# Pairing a minibinder with the sheet of a GNAT acetyltransferase

Picture the edge of a β-sheet, with a helix on one side and a face of neighbouring strands on the other. That was the surface covered by an 87-residue minibinder on our target, a GNAT family acetyltransferase from Streptosporangiaceae. Nothing was measured at the bench: every structure and every effect on binding was computed.

The target sequence: MAYIAESSENGPVGYITAAIQNRSADALMHPQRFVYVNHIAVDPRVARMGVDSALVESVRAEALEAGCASLFADVWDFNIEALAFFEGQGFGRVQHRLEQRL

The starting binder: MLRIKKLEKLSFDDANGIITVELALKVKAKDVDDAIKYAVDSVKFAGKMFLLHEQGLDDATFTVTVTVEPSDEKGEVIVRATAEQNQ

Folding the sequences together gives this model.
């Protein structure tokens, strides 16, 4: 799924992409559906206007209608703004990926 | 005022590095010209933002194809815009 945000003043100002995925049998139970947020971007000229919140809400609404159990987003540890945004949207941290460079 | 519309397609061809974006709008026939403008602007914007955000490209251009198709409902038509990145 993909959504575009438009303001009456600036025209198109943001987009979001997401995909519905089924969990495999490795989840020990019947497959569950969830949504993975792939991309979200907002025109910096309209930052702080709630465009990113509106985009996530559109994905959330479709996820609920489709019977999805949850929304997921992967955020790089260095991306403090994205982490704060998703936490403000009600996302919780569920796992950590750790790396040892050799 | 902020409006949110669902895109028909946003896909990236990894093999060729090409993004394609499509929007389809069902509108009253009297609104077709405005719907064409909106659809063209929207698919170009989504393509530009994707390339800027994911590829660091800020000067990409697009070829946009527009069709106006019959709808099941009288007095309404479907405006479809497809943007494909120029190489």
């Amino acid at each position: 799924m993909a959504y575009i945000a438009e303001s009456s003043e600036n025209g198109p100002v943001g987009y979001i992409t997401a995909a519905i995925q089924n969990r495999s049998a490795d989840a020990l139970m019947h497959p569950q559906r969830f949504v993975y947020v792939n991309h979200i971007a907002v025109d910096p000229r309209v930052a702080r206007m709630g465009v990113d919140s509106a985009l996530v809400e559109s994905v959330r609404a479709e996820a609920l209608e489709a019977g999805c159990a949850s929304l997921f987003a992967d955020v790089w540890d260095f991306n403090i703004e994205a982490l704060a945004f998703f936490e403000g949207q009600g996302f919780g941290r569920v796992q950590h990926r750790l790396e040892q460079r050799l | 005022m902020l409006r949110i519309k669902k895109l028909e397609k946003l896909s990236f061809d990894d093999a060729n590095g090409i993004i394609t974006v499509e929007l389809a709008l069902k509108v009253k026939a009297k609104d077709v010209d405005d719907a064409i403008k909106y659809a063209v602007d929207s698919v170009k914007f989504a393509g530009k933002m994707f390339l800027l955000h994911e590829q660091g490209l800020d000067d990409a251009t697009f070829t946009v194809t527009v069709t106006v198709e019959p709808s099941d409902e009288k007095g309404e038509v479907i405006v479809r815009a497809t943007a494909e990145q120029n190489q």

The binder's first strand and flanking loops paired with the target's edge, with Met1, Arg3, Lys5 and Leu7 making backbone hydrogen bonds to target Ser8, Glu6, Ile4 and Ala2, respectively. Binder Leu2, Ile4 and Lys6 reached toward the target's helix, while the binder's own first helix lay across the sheet face. Each mutant was made from the best design so far and compared with it.

## 1. E54S

Here's my read on E54S: probably no real difference in predicted affinity. Binder Glu54, on the helix, had rested against target His39, which the shorter serine only grazed. That contact apparently mattered little, and Glu54 stayed.

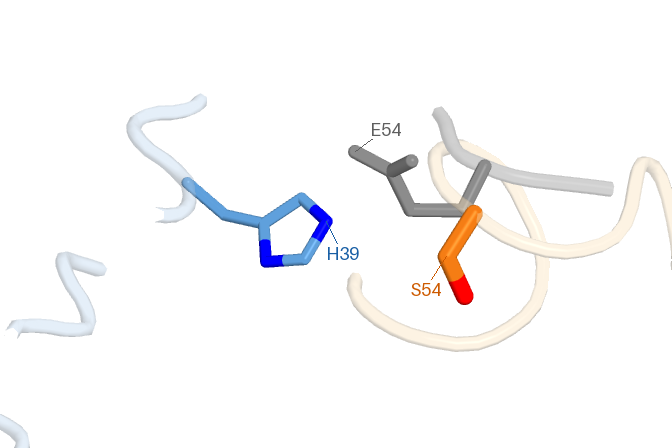
E54S beside target His39, with the old side chain gray, the new one orange and the target's residues blue. These views use one predicted model apiece and draw its polar contacts as dashes; a bond that most other predictions lack is treated as absent in the text.

## 2. L2I

L2I gave a better predicted binder. On the binder's first strand, Leu2 had touched target Val51. Isoleucine held that contact and added target Ser7, while binder Leu10 picked up target Ala2. A β-branched side chain suits a strand, which may have helped too. The swap was carried forward.

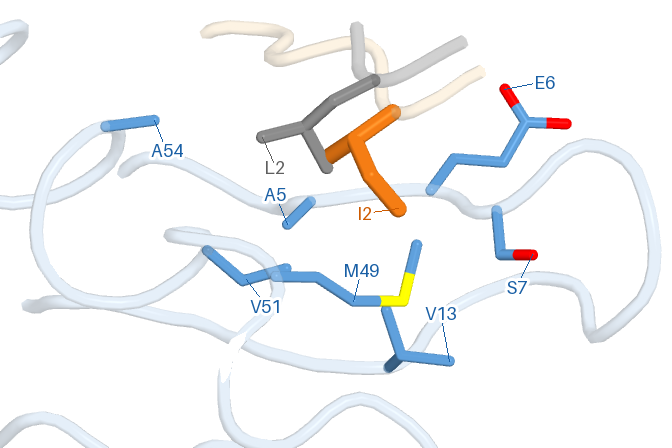
L2I among target residues including Ser7, Val13 and Val51.

## 3. F45V

After F45V, modelled binding was worse than that of the best design so far. From the binder's helix, Phe45 had spread over target Ile4, Pro12, Val13 and Gly14; valine reached only Pro12. Binder Met49 took up part of that surface, but seemingly could not replace the broad ring. Phe45 stayed.

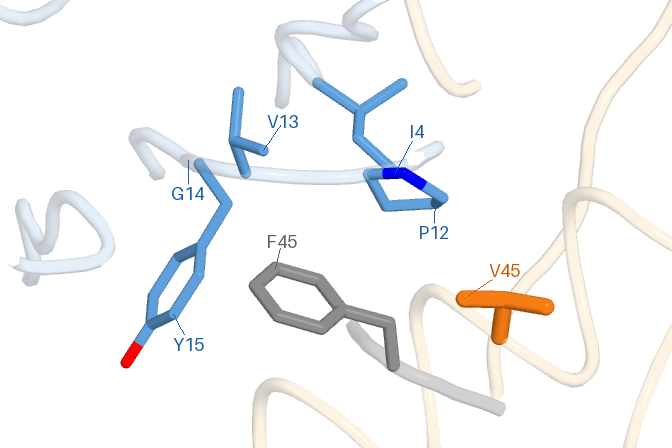
F45V with target Ile4 and Pro12 through Tyr15.

## 4. L7E

With L7E, predicted binding moved upward. This binder loop residue kept its backbone bond to target Ala2 and its contact with target Ile4, but stopped packing against Ala2. Elsewhere, binder Lys5 gained a salt bridge to target Glu6, and several nonpolar contacts shifted or disappeared. The benefit may therefore have been indirect. Glu7 joined Ile2 in the best design so far.

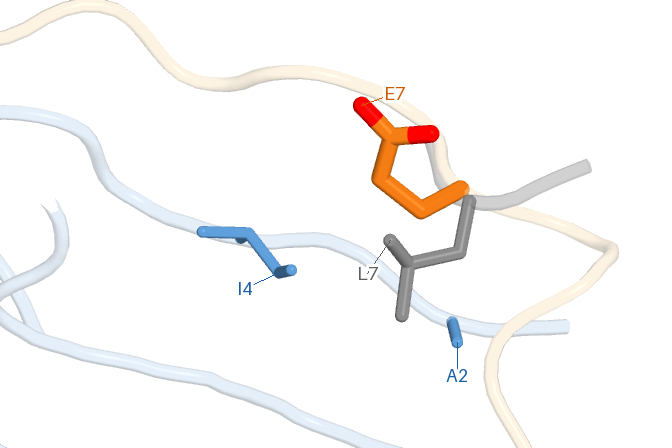
L7E beside target Ala2 and Ile4.

## 5. Y38G/F45S/F50Y

Incorporating Y38G/F45S/F50Y was predicted to reduce affinity sharply. Along the binder's helix, Tyr38 had covered target Ile4 and Glu6, Phe45 the patch around target Pro12, and Phe50 target His39. The mutant could not be placed reliably, so its contacts were unknown. Losing two rings and putting glycine in a helix were plausible causes, though inseparable here. None was kept.

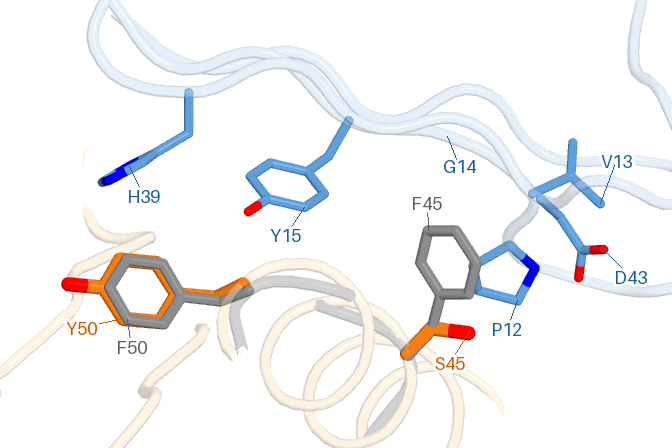
F45S/F50Y laid onto the earlier design's pose, with target Pro12 through Tyr15, His39 and Asp43.

## 6. M1N/F12V/H53V

Against the best design so far, M1N/F12V/H53V tied on computed affinity. Binder Asn1 preserved the bonds to target Ser8, which needed only its backbone. Val12, on the binder's second strand, gave up packing against target Tyr15 and Thr17, and helical Val53 scarcely reached target Ala41. Those contacts looked dispensable in this combination, and the mutant was set aside.

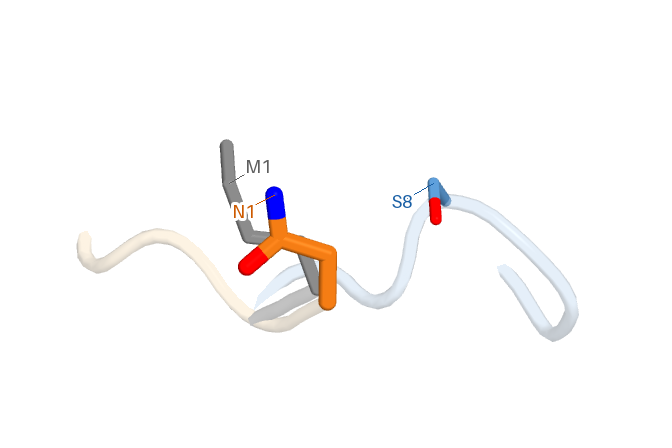
M1N beside target Ser8.

## 7. K5R/L10F/F12L

My read on K5R/L10F/F12L was that predicted affinity probably hadn't moved. Binder Arg5 maintained the salt bridge to target Glu6. On the binder's second strand, Phe10 gained target Tyr15 and Thr17 as Leu12 let go of them, so one ring may have stood in for the other. Nothing was carried forward.

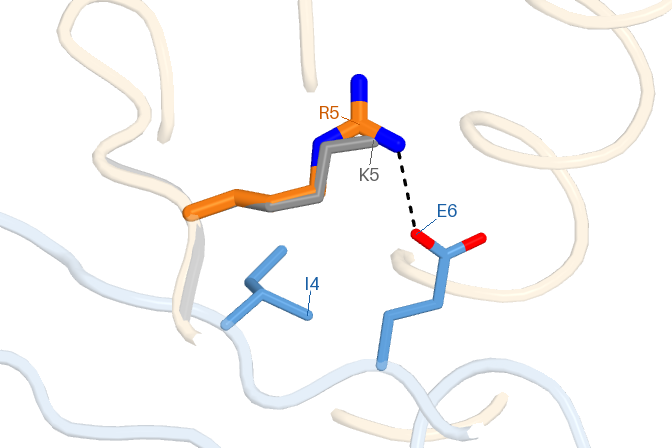
K5R with target Ile4 and Glu6.

## 8. I4E

I4E made a far worse predicted binder. Binder Ile4 had nestled between the target's strand and helix, against Tyr3, Ala5, Ala54 and Leu55. Glutamate retained only Ala54. A carboxylate is costly to strip of water, and this nonpolar pocket probably offered little in return. Isoleucine stayed.

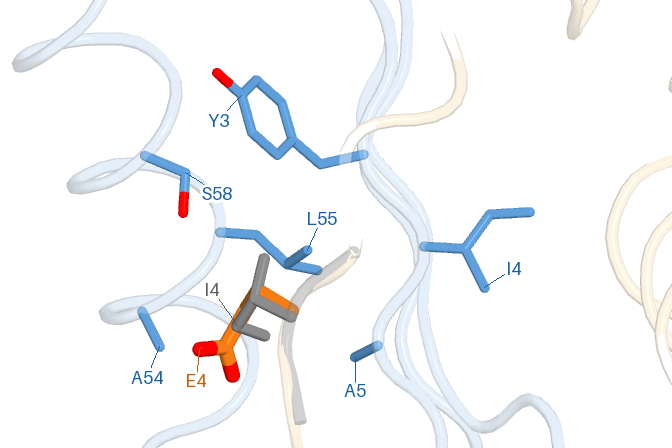
I4E among target residues including Tyr3, Ala5, Ala54 and Leu55.

## 9. L51A

After L51A, computed binding was on par with that of the best design so far. Neither leucine nor alanine at this binder helix position made lasting contact with the target, which fitted the result. The swap was not adopted here.

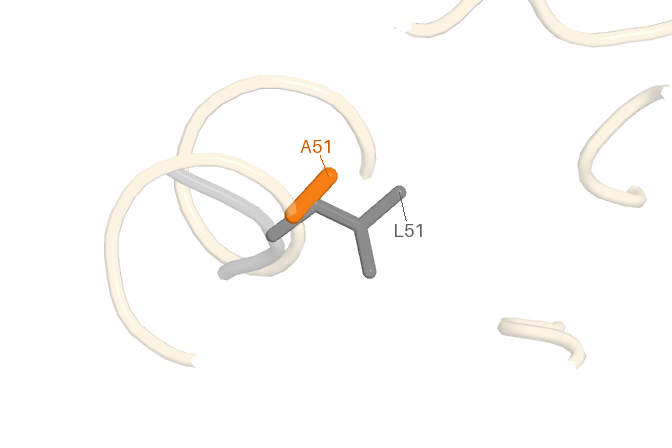
L51A, with no target residue close enough to be drawn.

## 10. L23I

With L23I, predicted binding went in neither direction. On the binder's third strand, both isomers merely brushed target Ile4, presumably leaving little to gain or lose. Leu23 remained.

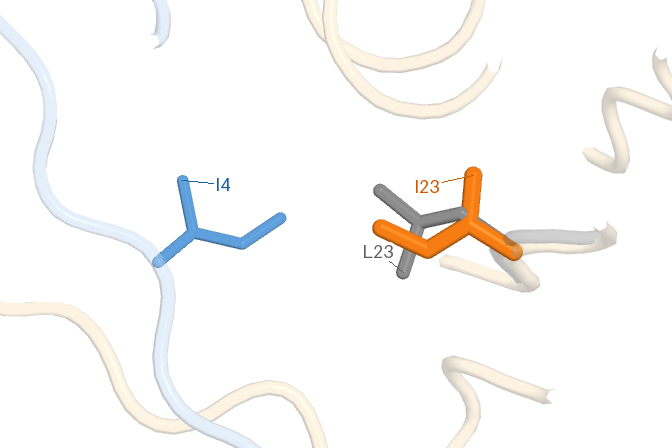
L23I near target Ile4.

## 11. F50S

Incorporating F50S was expected to reduce affinity greatly. Phe50, on the binder's helix, had leaned against target His39, whereas serine only skimmed that residue and target Tyr15. A small polar group probably left this aromatic surface poorly covered. Phe50 was retained.

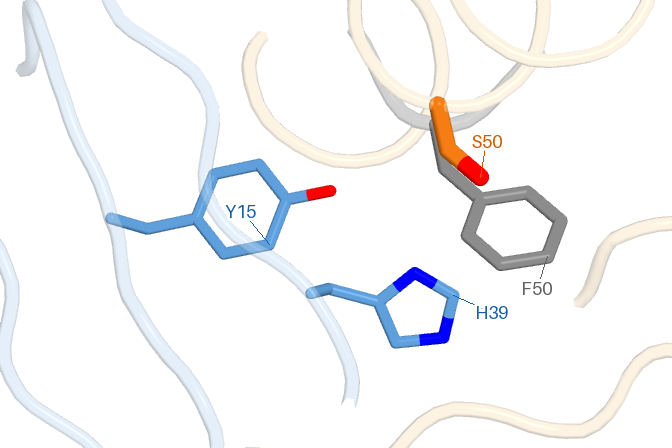
F50S with target Tyr15 and His39.

## 12. E8N

Against the best design so far, the E8N mutant tied on modelled affinity. Glu8, on the binder's second strand, had sat near the like charge of target Glu62. Asparagine removed that pairing and lightly touched target Ala2. Any repulsion had apparently been cheap, and Glu8 stayed.

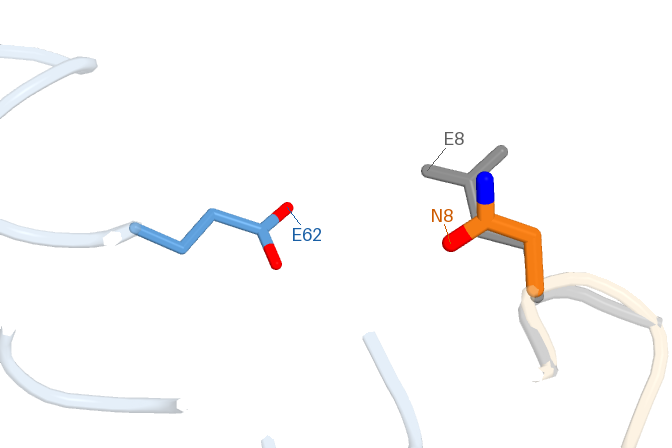
E8N near target Glu62.

## 13. G17Y/F45W/M49N

Here's my read on G17Y/F45W/M49N: probably a large loss in predicted affinity. Gly17, on the binder's third strand, had made no persistent target contact; on its helix, Phe45 had covered target Pro12 through Tyr15 and Asp43, and Met49 had met target Ala41. No trustworthy bound arrangement emerged, so contacts could not explain the loss. Crowding or disturbed folding was possible. The mutant was dropped.

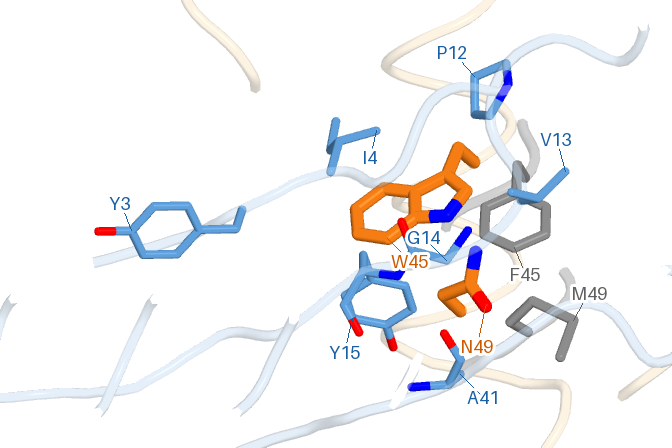
F45W/M49N laid onto the earlier design's pose, with target residues including Pro12, Tyr15 and Ala41.

## 14. K5R/Y38R/E54N

K5R/Y38R/E54N brought no real change in predicted binding. Binder Arg5 held the salt bridge to target Glu6. On the binder's helix, Arg38 hardly reached that glutamate, where tyrosine had packed, and Asn54 lost target His39. Binder Leu10 shifted onto target Tyr15 and Thr17, perhaps compensating. The best design so far stood.

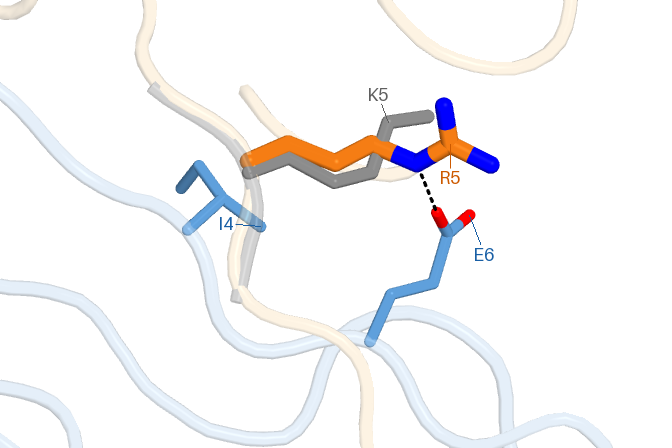
K5R beside target Ile4 and Glu6.

## 15. K5W/K6I/F45M

After K5W/K6I/F45M, modelled binding was far worse than that of the best design so far. Replacing the two lysines on the binder's first strand removed salt bridges to target Glu6 and Glu62, although Trp5 hydrogen-bonded to the former. Binder Met45 still covered target Pro12 through Tyr15. The lost charges, the lost ring or both could have been responsible, and all three swaps were discarded.

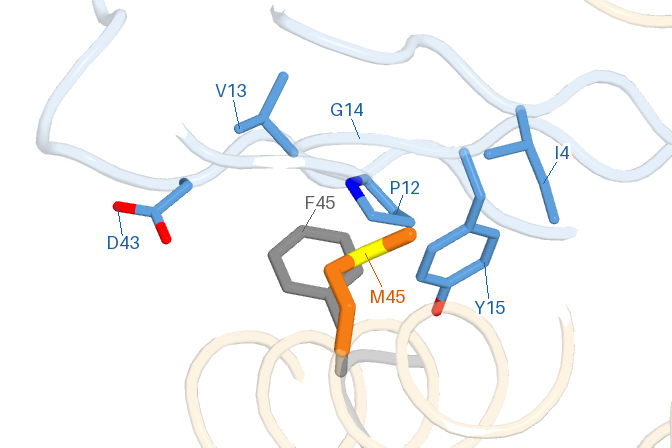
F45M with target Ile4, Pro12 through Tyr15 and Asp43.

## 16. E7L/Y38R/L51A

With E7L/Y38R/L51A, the direction of predicted binding was upward. Restored binder Leu7 again packed against target Ala2. Binder Arg38 formed a salt bridge to target Glu6 as binder Lys5 lost its own, and Ala51 stayed out of the interface. Binder Leu10 gained target Tyr15 and Thr17, and binder Ser42 met target Ile4.

Notice that this undid a previously favorable swap, while the other two had appeared only in ties. Context probably mattered, and no single swap could take the credit. All three were carried forward.

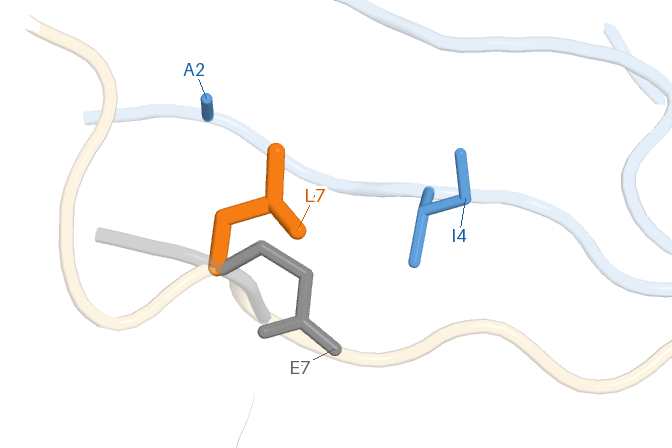
E7L beside target Ala2 and Ile4.

## 17. M1T/I4N/F45I

Incorporating M1T/I4N/F45I was predicted to cut affinity steeply. Binder Thr1 kept the bonds to target Ser8. Binder Asn4 traded its nonpolar packing for hydrogen bonds to target Ser58 and the backbone of target Ala54, while binder Ile45 reached only target Pro12. Both changes echoed earlier losses at those positions, though their shares were unknown. The mutant was rejected.

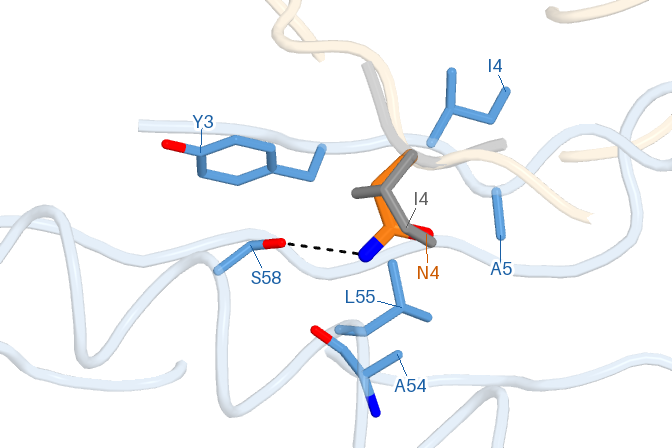
I4N among target residues including Tyr3, Ala54, Leu55 and Ser58.

## 18. L7V

Against the best design so far, L7V lost heavily on computed affinity. Valine kept this binder loop position's contacts with target Ala2 and Ile4, so those did not explain it. Elsewhere, binder Leu10 and Phe50 both lost their packing against target Tyr15, hinting at a wider shift. Leu7 stayed.

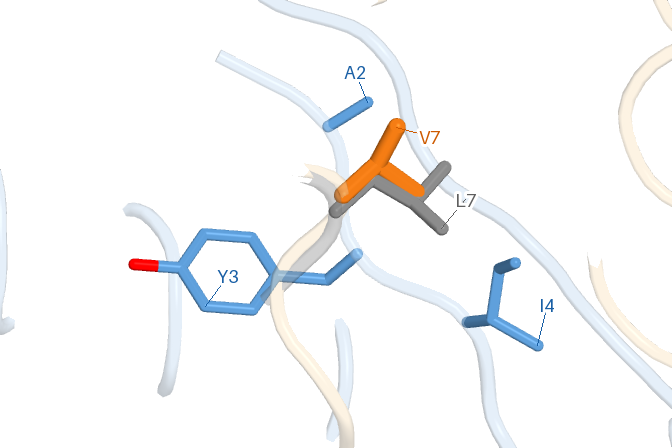
L7V with target Ala2, Tyr3 and Ile4.

## 19. L7R

My read on L7R was probably no real difference in predicted affinity. Binder Arg7 held on to target Ala2 and exchanged packing against target Ile4 for a salt bridge to target Glu6, perhaps an even trade. Binder Phe50 lost target Tyr15 here too, so that loss alone was unlikely to explain valine's result. The swap was not kept.

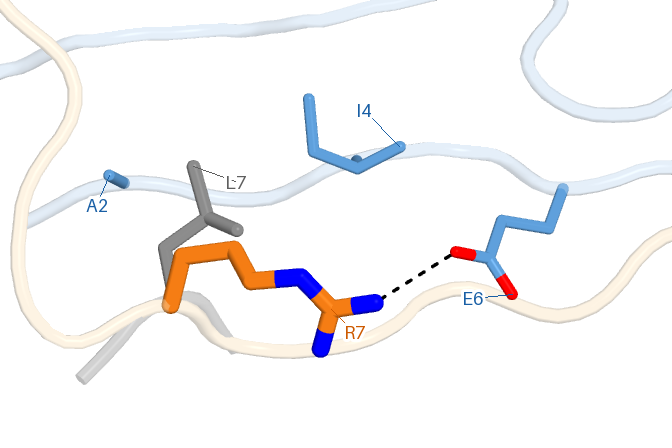
L7R with target Ala2, Ile4 and Glu6.

## What this target wants from a binder

The best design overall was mutant 16, which differed from the start by L2I/Y38R/L51A. Its predicted binding was far better than the start's, and its interface was modelled with confidence.

Its sequence: MIRIKKLEKLSFDDANGIITVELALKVKAKDVDDAIKRAVDSVKFAGKMFALHEQGLDDATFTVTVTVEPSDEKGEVIVRATAEQNQ

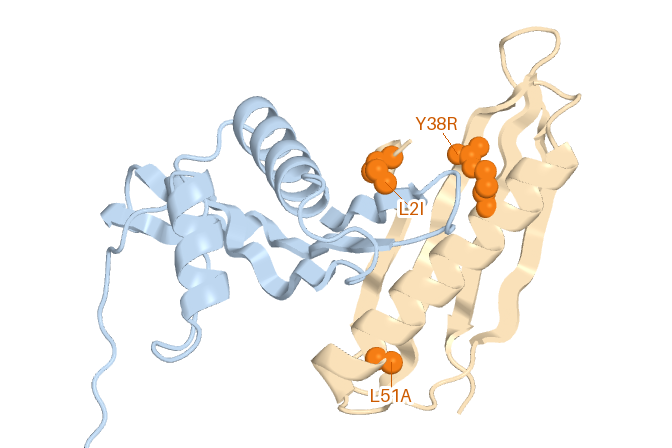
The whole final complex, with the target pale blue, the binder pale orange and the side chains that differ from the start as orange spheres.

The predictions favored a binder strand paired along target Ala2 to Ser8, with nonpolar side chains facing the target's helix. Isoleucine beat leucine at binder position 2, and Ile4 filled a pocket where both mutants bearing polar replacements fared badly. On the binder's helix, they favored phenylalanine at 45, over target Pro12 to Gly14, and at 50, finally against target Tyr15 and Thr17. Every mutant that replaced either ring lost ground, though only F45V and F50S were tested alone.

Positive charge near target Glu6 and Glu62, supplied in the end by binder Arg38 and Lys6, also seemed welcome, but that evidence was indirect. Binder position 7 accepted leucine, glutamate or arginine in the backgrounds tried, while positions 1, 8, 12, 23, 51, 53 and 54 tolerated their swaps. What the predictions argued against was shrinking the two phenylalanines, putting a polar group at position 4, or placing valine at position 7.